Mutations in a minibinder against a Methanobrevibacter winged helix-turn-helix protein

A tyrosine sits among lysine, arginine and histidine side chains on a largely helical surface of the target, a winged helix-turn-helix protein from Methanobrevibacter. A 79-residue minibinder is modelled against this site. All structures and outcomes described here are computed predictions, plausible but untested by experiment.

Target sequence: MDNSVKYILKSSYRVRVLQAIGHDVKTPSQIAKDSSVLNNHISRTLRQLYENDLIELINPEMHCGRLYRLTEKGLVVLSIINNESVQ

Starting binder sequence: SLENMTPLEQTQRLNAAADAAEREGTERAKRELRSVLATLIPMFGLADRIKASSTVDDITDLVFEQLDKEVAAYRAANQ

Predicted complex (target, then binder):
């Protein structure tokens, strides 16, 4: 868990995307809008979070309109980051 | 050359290299990505922000973060 927190904190894109998804289910376009991360960075950031088990696809068989949510691991990391950011 | 490009052109070049390395996964594509990073890192003085534990993804994000700032500054100076 500590390694996942350090991983997220190494990139502002990872922090912003994790926070933008929060407890919701969102498309990549919604995540880009809510995170203020430029569209050209979104795909890479989502792949990074997915490969680290921090987000999951709700319906992996869909080819368009993909929906993401935080995994249980992702929610724990989010909680830690929000408490550390608030202090 | 990459050094003579605008910040937006440099961003587009890095995005293409990162995308190719991800999609193709070949050693050639990965070497090309590392070459782009090796040029931009010293240009922006980022060497001291790279740790032994930093992955290529970490370094790529670091360079993109700097390029986002450079693009914003370039646009403000040229409005």
């Amino acid at each position: 868990m500590d390694n996942s927190v350090k991983y997220i904190l190494k990139s502002s894109y990872r922090v912003r995307v994790l926070q933008a998804i929060g407890h919701d289910v969102k498309t990549p376009s919604q995540i880009a809008k809510d995170s203020s991360v430029l569209n050209n960075h979104i795909s890479r950031t989502l792949r990074q979070l997915y490969e680290n088990d921090l987000i999951e696809l709700i319906n992996p068989e869909m080819h368009c309109g993909r929906l993401y949510r935080l995994t249980e691991k992702g929610l724990v990391v989010l909680s830690i980051i929000n408490n550390e950011s608030v202090q | 050359s990459l050094e003579n490009m605008t910040p937006l052109e440099q961003t587009q070049r890095l995005n293409a290299a990162a995308d190719a390395a991800e999609r193709e996964g070949t050693e050639r594509a990965k070497r090309e990505l590392r070459s782009v990073l090796a040029t931009l890192i010293p240009m922006f003085g980022l060497a001291d922000r790279i740790k032994a534990s930093s992955t290529v993804d970490d370094i790529t994000d670091l360079v993109f973060e700097q390029l986002d700032k450079e693009v914003a500054a370039y646009r403000a100076a040229n409005q």

The tyrosine is the target's Tyr13, and the binder meets it with Asp61, Phe64, Glu65 and Asp68 of its third helix. Earlier in that helix, Asp57 pairs with the target's Arg47, and Asp58 with its Lys10 and Arg14. The binder's first helix contributes Glu22, and a loop contributes Ser53.

In the first trial, the S53D variant is predicted to bind the target better than the starting design. The loop serine forms a hydrogen bond with target Lys10, whereas aspartate makes a backbone hydrogen bond and a salt bridge with it. The added charge pairing probably explains the gain, and S53D is carried forward.

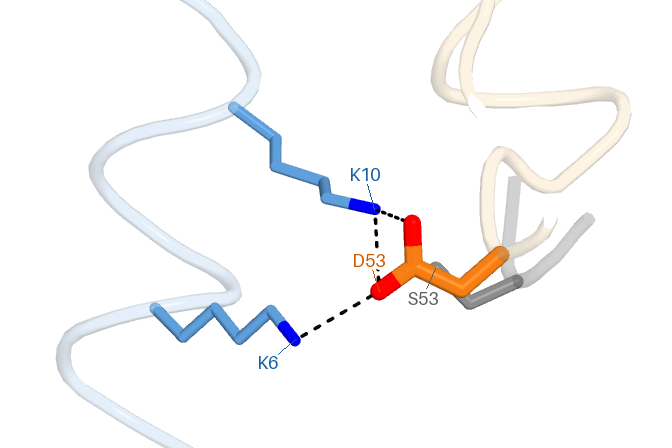
S53D, with the old side chain in gray, the new one in orange, and target Lys6 and Lys10 in blue. In every panel, a dashed line is a polar contact in that particular model; some don't hold up in repeat predictions, and the text doesn't count them.

Predicted binding after E65S is weaker than for the best design so far. In the third helix, Glu65 hydrogen-bonds to target Ser12 and lies against Tyr13, with which it also makes a backbone hydrogen bond. Serine may be too short to cover both, although the variant cannot be placed reliably on the target.

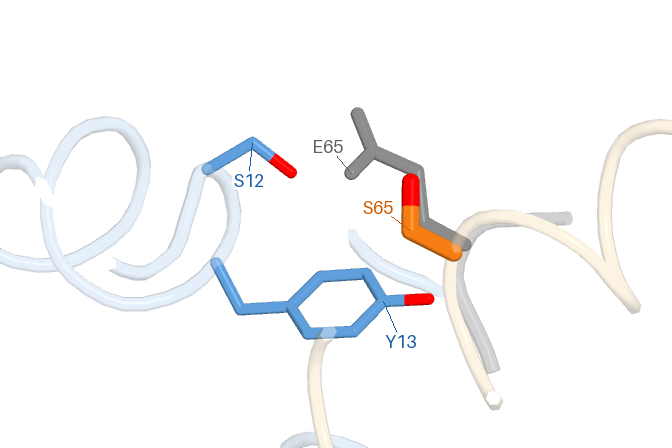
E65S beside target Ser12 and Tyr13.

The D61T variant is expected to bind far less strongly. The binder's Asp61 forms salt bridges with target Arg14 and Arg44, hydrogen-bonds to Ser11, and rests against Ser11 and Tyr13. Threonine's contacts are uncertain, but a neutral side chain cannot replace either salt bridge.

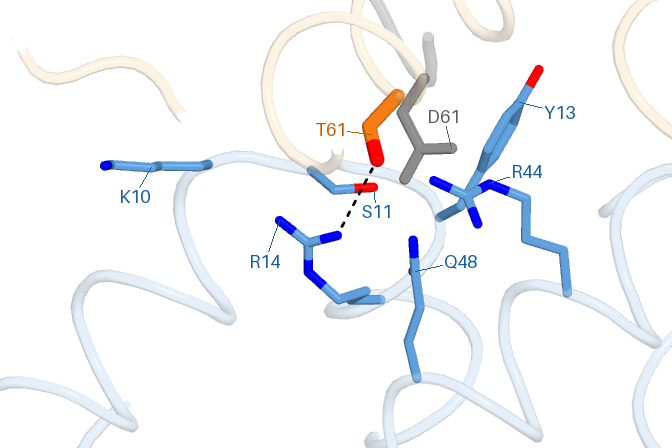
D61T among target Ser11, Tyr13, Arg14 and Arg44.

The D58I mutation greatly weakens predicted affinity for the target. One helical turn before position 61, Asp58 lies against target Lys10 and pairs with the charges of both Lys10 and Arg14. No dependable arrangement emerges for isoleucine, which presumably leaves these basic groups short of a partner.

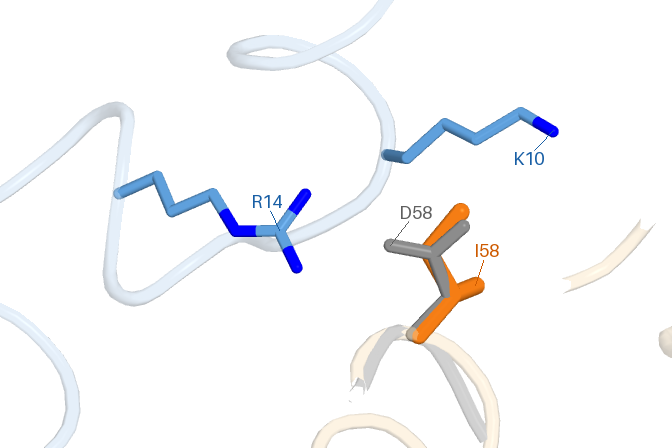
D58I overlaid on the earlier design's pose, with target Lys10 and Arg14.

The D58S variant of the binder loses much of its computed affinity. Serine is small and polar, yet it too lacks the charge that engages target Lys10 and Arg14, and its placement is unresolved. Two such different replacements suggest that the lost carboxylate matters more than side-chain size.

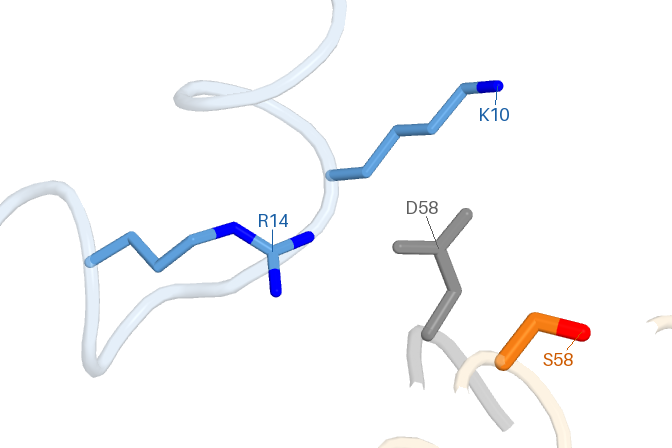
D58S beside target Lys10 and Arg14.

The D68P variant is predicted to bind the target far worse. The binder's Asp68 hydrogen-bonds to target Tyr13 and His41 and leans on the histidine. Proline removes the side-chain acceptors and may also distort the third helix, but without a trustworthy structure these effects cannot be separated.

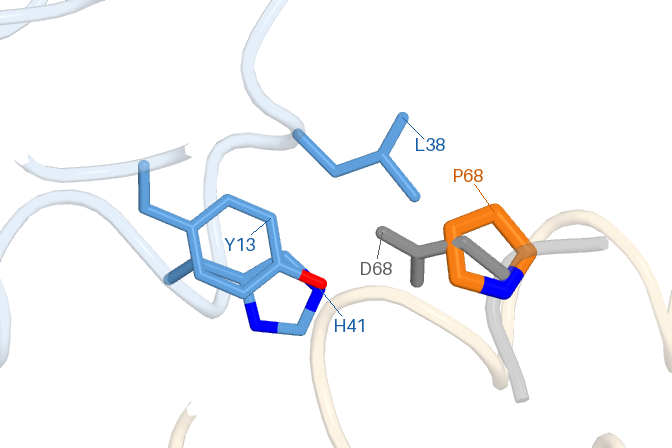
D68P overlaid on the earlier design's pose, with target Tyr13, Leu38 and His41.

Modelled binding after T60L is weaker. Thr60, in the binder's third helix, rests against target Arg44. A larger hydrophobic side chain might crowd this arginine, which also pairs with binder Asp61, though where the leucine would lie is unclear.

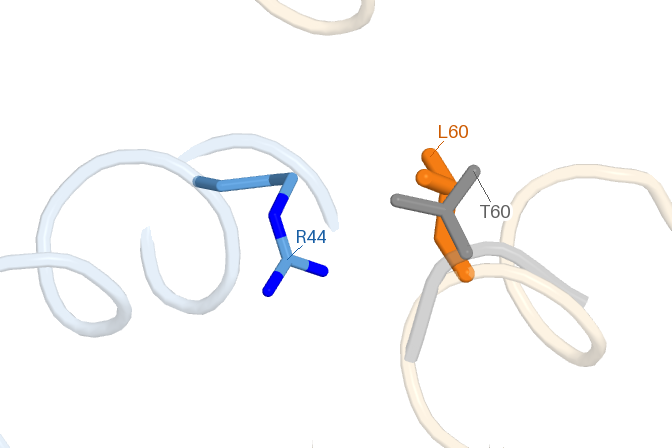
T60L beside target Arg44.

The D53T variant is expected to bind less strongly. It removes the loop aspartate and with it the salt bridge to target Lys10. The new contacts are undetermined, but the result agrees with the first trial, in which a carboxylate outperforms a hydroxyl here.

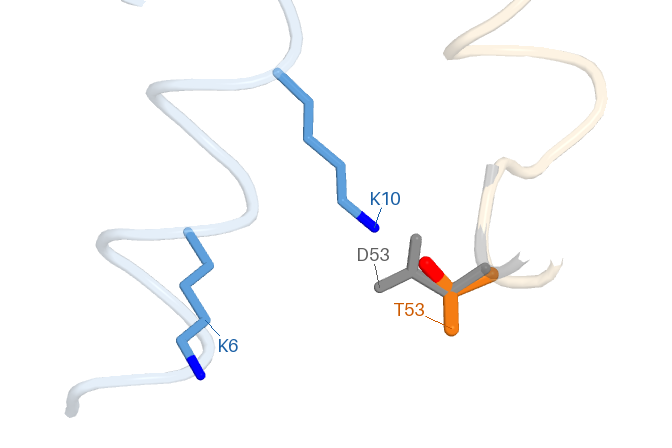
D53T with target Lys6 and Lys10.

The E65H mutation weakens computed affinity for the target. A flexible acid gives way to a mostly neutral ring, and the complex is not predicted with confidence. Histidine, like serine, may be unable to reproduce the way glutamate bonds to target Ser12 while lying along Tyr13.

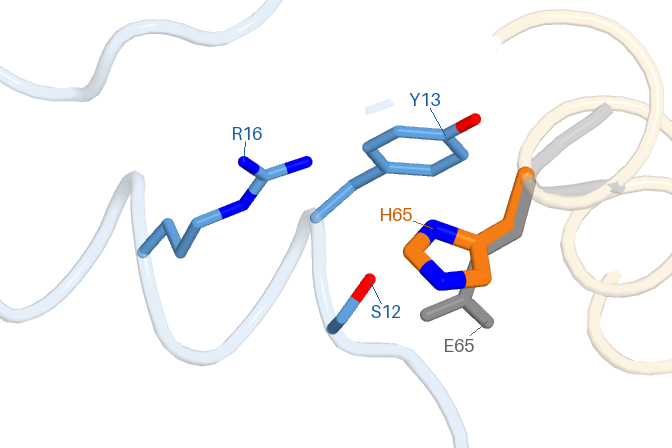
E65H superimposed on the earlier design's pose, with target Ser12, Tyr13 and Arg16.

The D61Y variant of the binder suffers a large loss of predicted affinity. Tyrosine puts a bulky, uncharged ring where aspartate links target Arg14 and Arg44, and no clear binding geometry results. Since the much smaller threonine also fares badly, the missing charge is the likeliest shared cause.

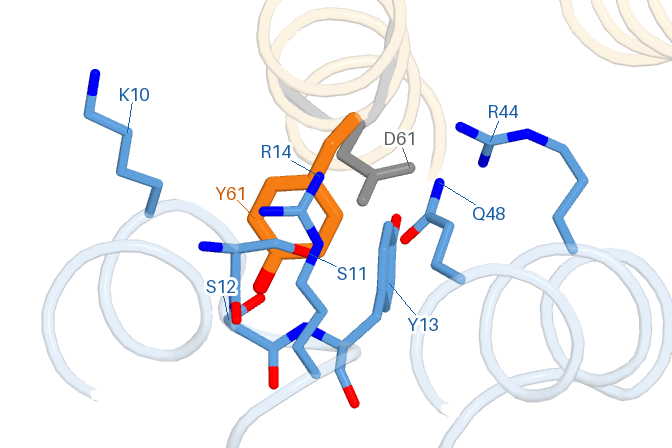
D61Y superimposed on the earlier design's pose, with target Ser11, Tyr13, Arg14 and Arg44.

The E22H variant is predicted to bind the target far worse. From the binder's first helix, Glu22 lies against target Arg47 and forms a salt bridge with it. Histidine offers no negative charge to the arginine, which may account for the loss, although its own contacts remain unknown.

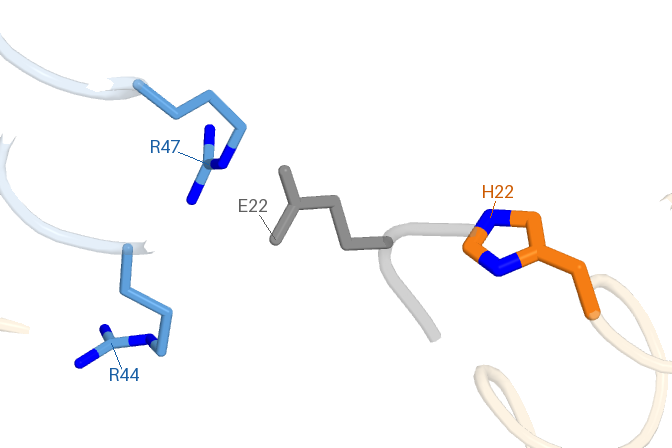
E22H overlaid on the earlier design's pose, with target Arg44 and Arg47.

Computed binding after F64I is much weaker. The binder's Phe64 nestles against target Tyr13, His41 and Arg44 and makes a backbone hydrogen bond with the tyrosine. The variant has no reliable placement, but since isoleucine is also hydrophobic, the reach and flat face of the ring appear to matter.

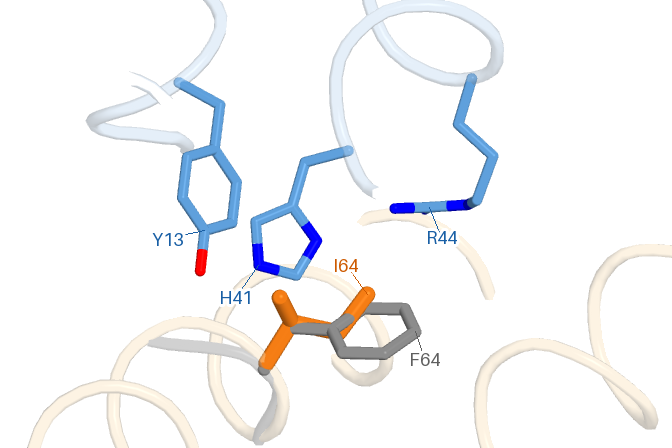
F64I overlaid on the earlier design's pose, with target Tyr13, His41 and Arg44.

The D68N variant is expected to bind far less strongly. Asparagine nearly matches aspartate in size, but it is neutral and exchanges one hydrogen-bond acceptor for a donor. Although its geometry is unsettled, the result suggests that target Tyr13 and His41 favor a carboxylate, and that helix distortion need not be proline's only cost.

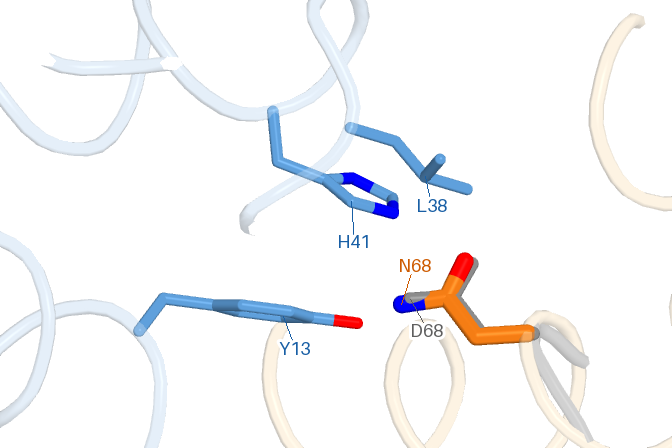
D68N superimposed on the earlier design's pose, with target Tyr13, Leu38 and His41.

The D53F mutation lowers predicted affinity for the target. Phenylalanine only grazes target Lys10, where aspartate makes both a salt bridge and a backbone hydrogen bond. The ring seems to supply too little packing to repay those losses.

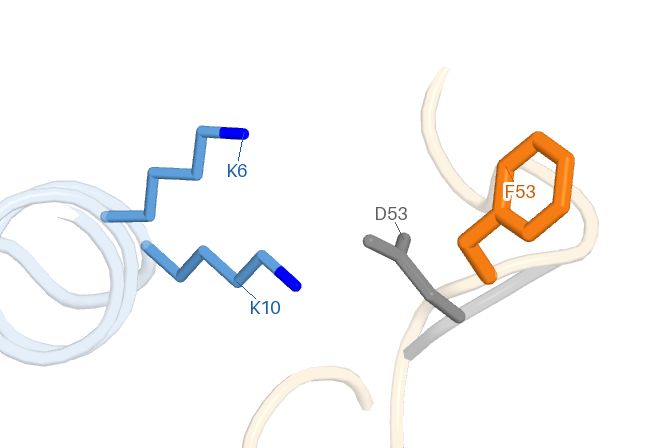
D53F with target Lys6 and Lys10.

The A18V variant of the binder gains predicted affinity. At this position in the first helix, alanine and valine alike make only marginal contact with target Arg44, so the contacts do not explain the improvement. A18V joins S53D in the best design so far.

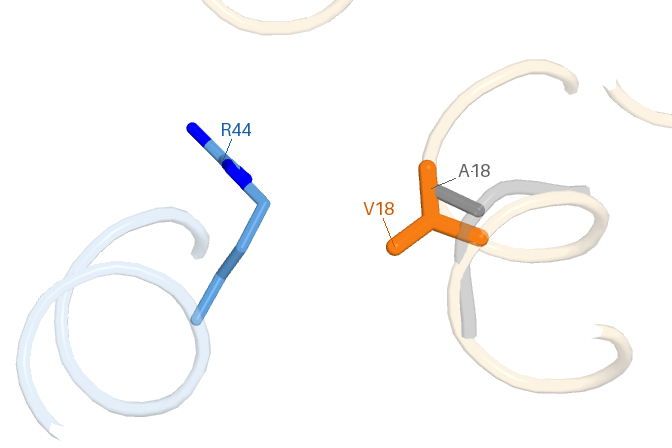
A18V beside target Arg44.

The F64R variant is predicted to bind the target far worse than that design. It removes the ring that fits against target Tyr13, His41 and Arg44, and brings a positive charge to an already basic surface. Lost packing and repulsion are both plausible, though the modelled complex is too uncertain to show either.

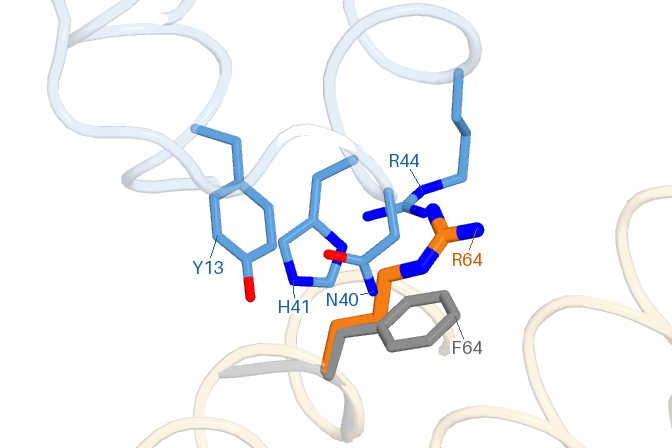
F64R overlaid on the earlier design's pose, with target Tyr13, Asn40, His41 and Arg44.

Modelled binding after E22Q is much weaker. Glutamine retains the length of glutamate but cannot form its salt bridge with target Arg47. The new contacts cannot be assigned, yet this result and E22H together point to a need for negative charge.

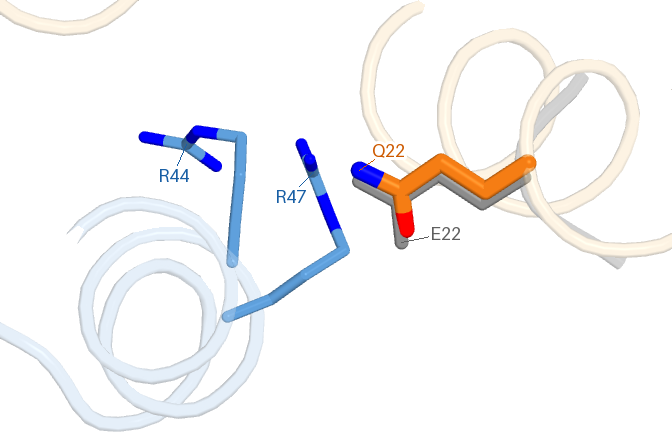
E22Q superimposed on the earlier design's pose, with target Arg44 and Arg47.

The S54W variant is expected to bind more strongly. In the binder's loop, Ser54 scarcely reaches target Lys10, whereas tryptophan lies against it, while the salt bridge from binder Asp53 to that lysine disappears. A broad indole ring suits the long hydrocarbon portion of lysine, and this packing may outweigh the lost pairing. S54W is carried forward with A18V/S53D.

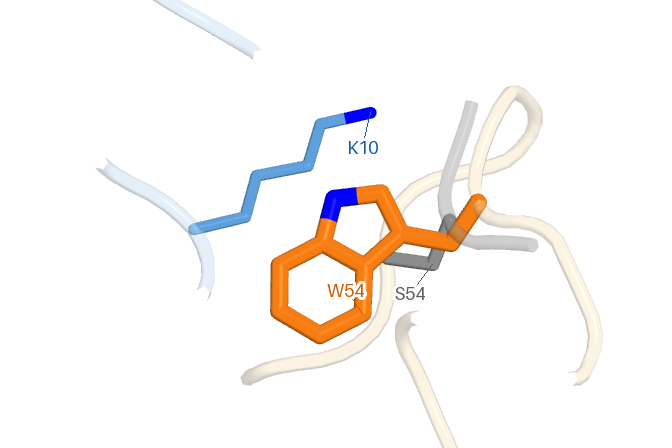
S54W beside target Lys10.

The E65A mutation weakens predicted affinity for the target. Alanine keeps the packing and backbone hydrogen bond with target Tyr13, but loses the hydrogen bonds to the side chain and backbone of Ser12. A close approach of like charges between binder Asp57 and target Glu51 also disappears, apparently without offsetting that cost.

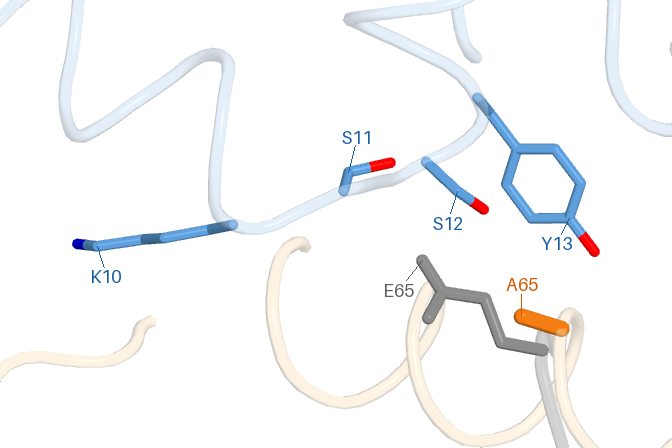
E65A with target Lys10, Ser11, Ser12 and Tyr13.

The best design overall is A18V/S53D/S54W, which has a confidently modelled interface and is predicted to bind far better than the starting design.

Final binder sequence: SLENMTPLEQTQRLNAAVDAAEREGTERAKRELRSVLATLIPMFGLADRIKADWTVDDITDLVFEQLDKEVAAYRAANQ

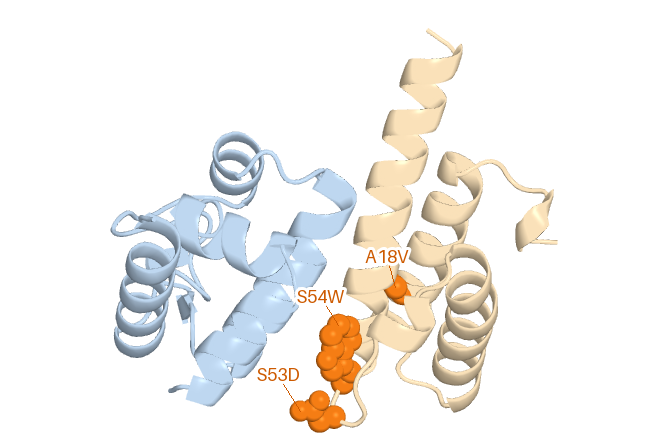
The whole final complex, with the target in pale blue, the binder in pale orange, and the side chains of A18V/S53D/S54W as orange spheres.

The predictions favor a binder that surrounds one aromatic ring with acidic side chains. Phe64 supplies the ring, against target Tyr13, His41 and Arg44. Around it, Asp61 pairs with target Arg14 and Arg44, Asp58 with target Lys10 and Arg14, and Glu22 with target Arg47. Carboxylates are also preferred for hydrogen bonding, with Glu65 facing target Ser12 and Asp68 facing target Tyr13 and His41. Binder Asp57 pairs with target Arg47 and binder Asn15 rests on target Asn40, but neither is varied in these trials.

In the binder's loop, the predictions favor tryptophan at position 54, against target Lys10, and aspartate at 53, although the value of that aspartate is untested once the tryptophan is present. Valine is preferred to alanine at binder position 18 for no evident reason, and threonine to leucine at 60. The changes most clearly to avoid are replacing Phe64 with an aliphatic or basic residue and removing the charge at binder positions 22, 58, 61 or 68. At 22 and 68, even the corresponding amide carries a large predicted cost.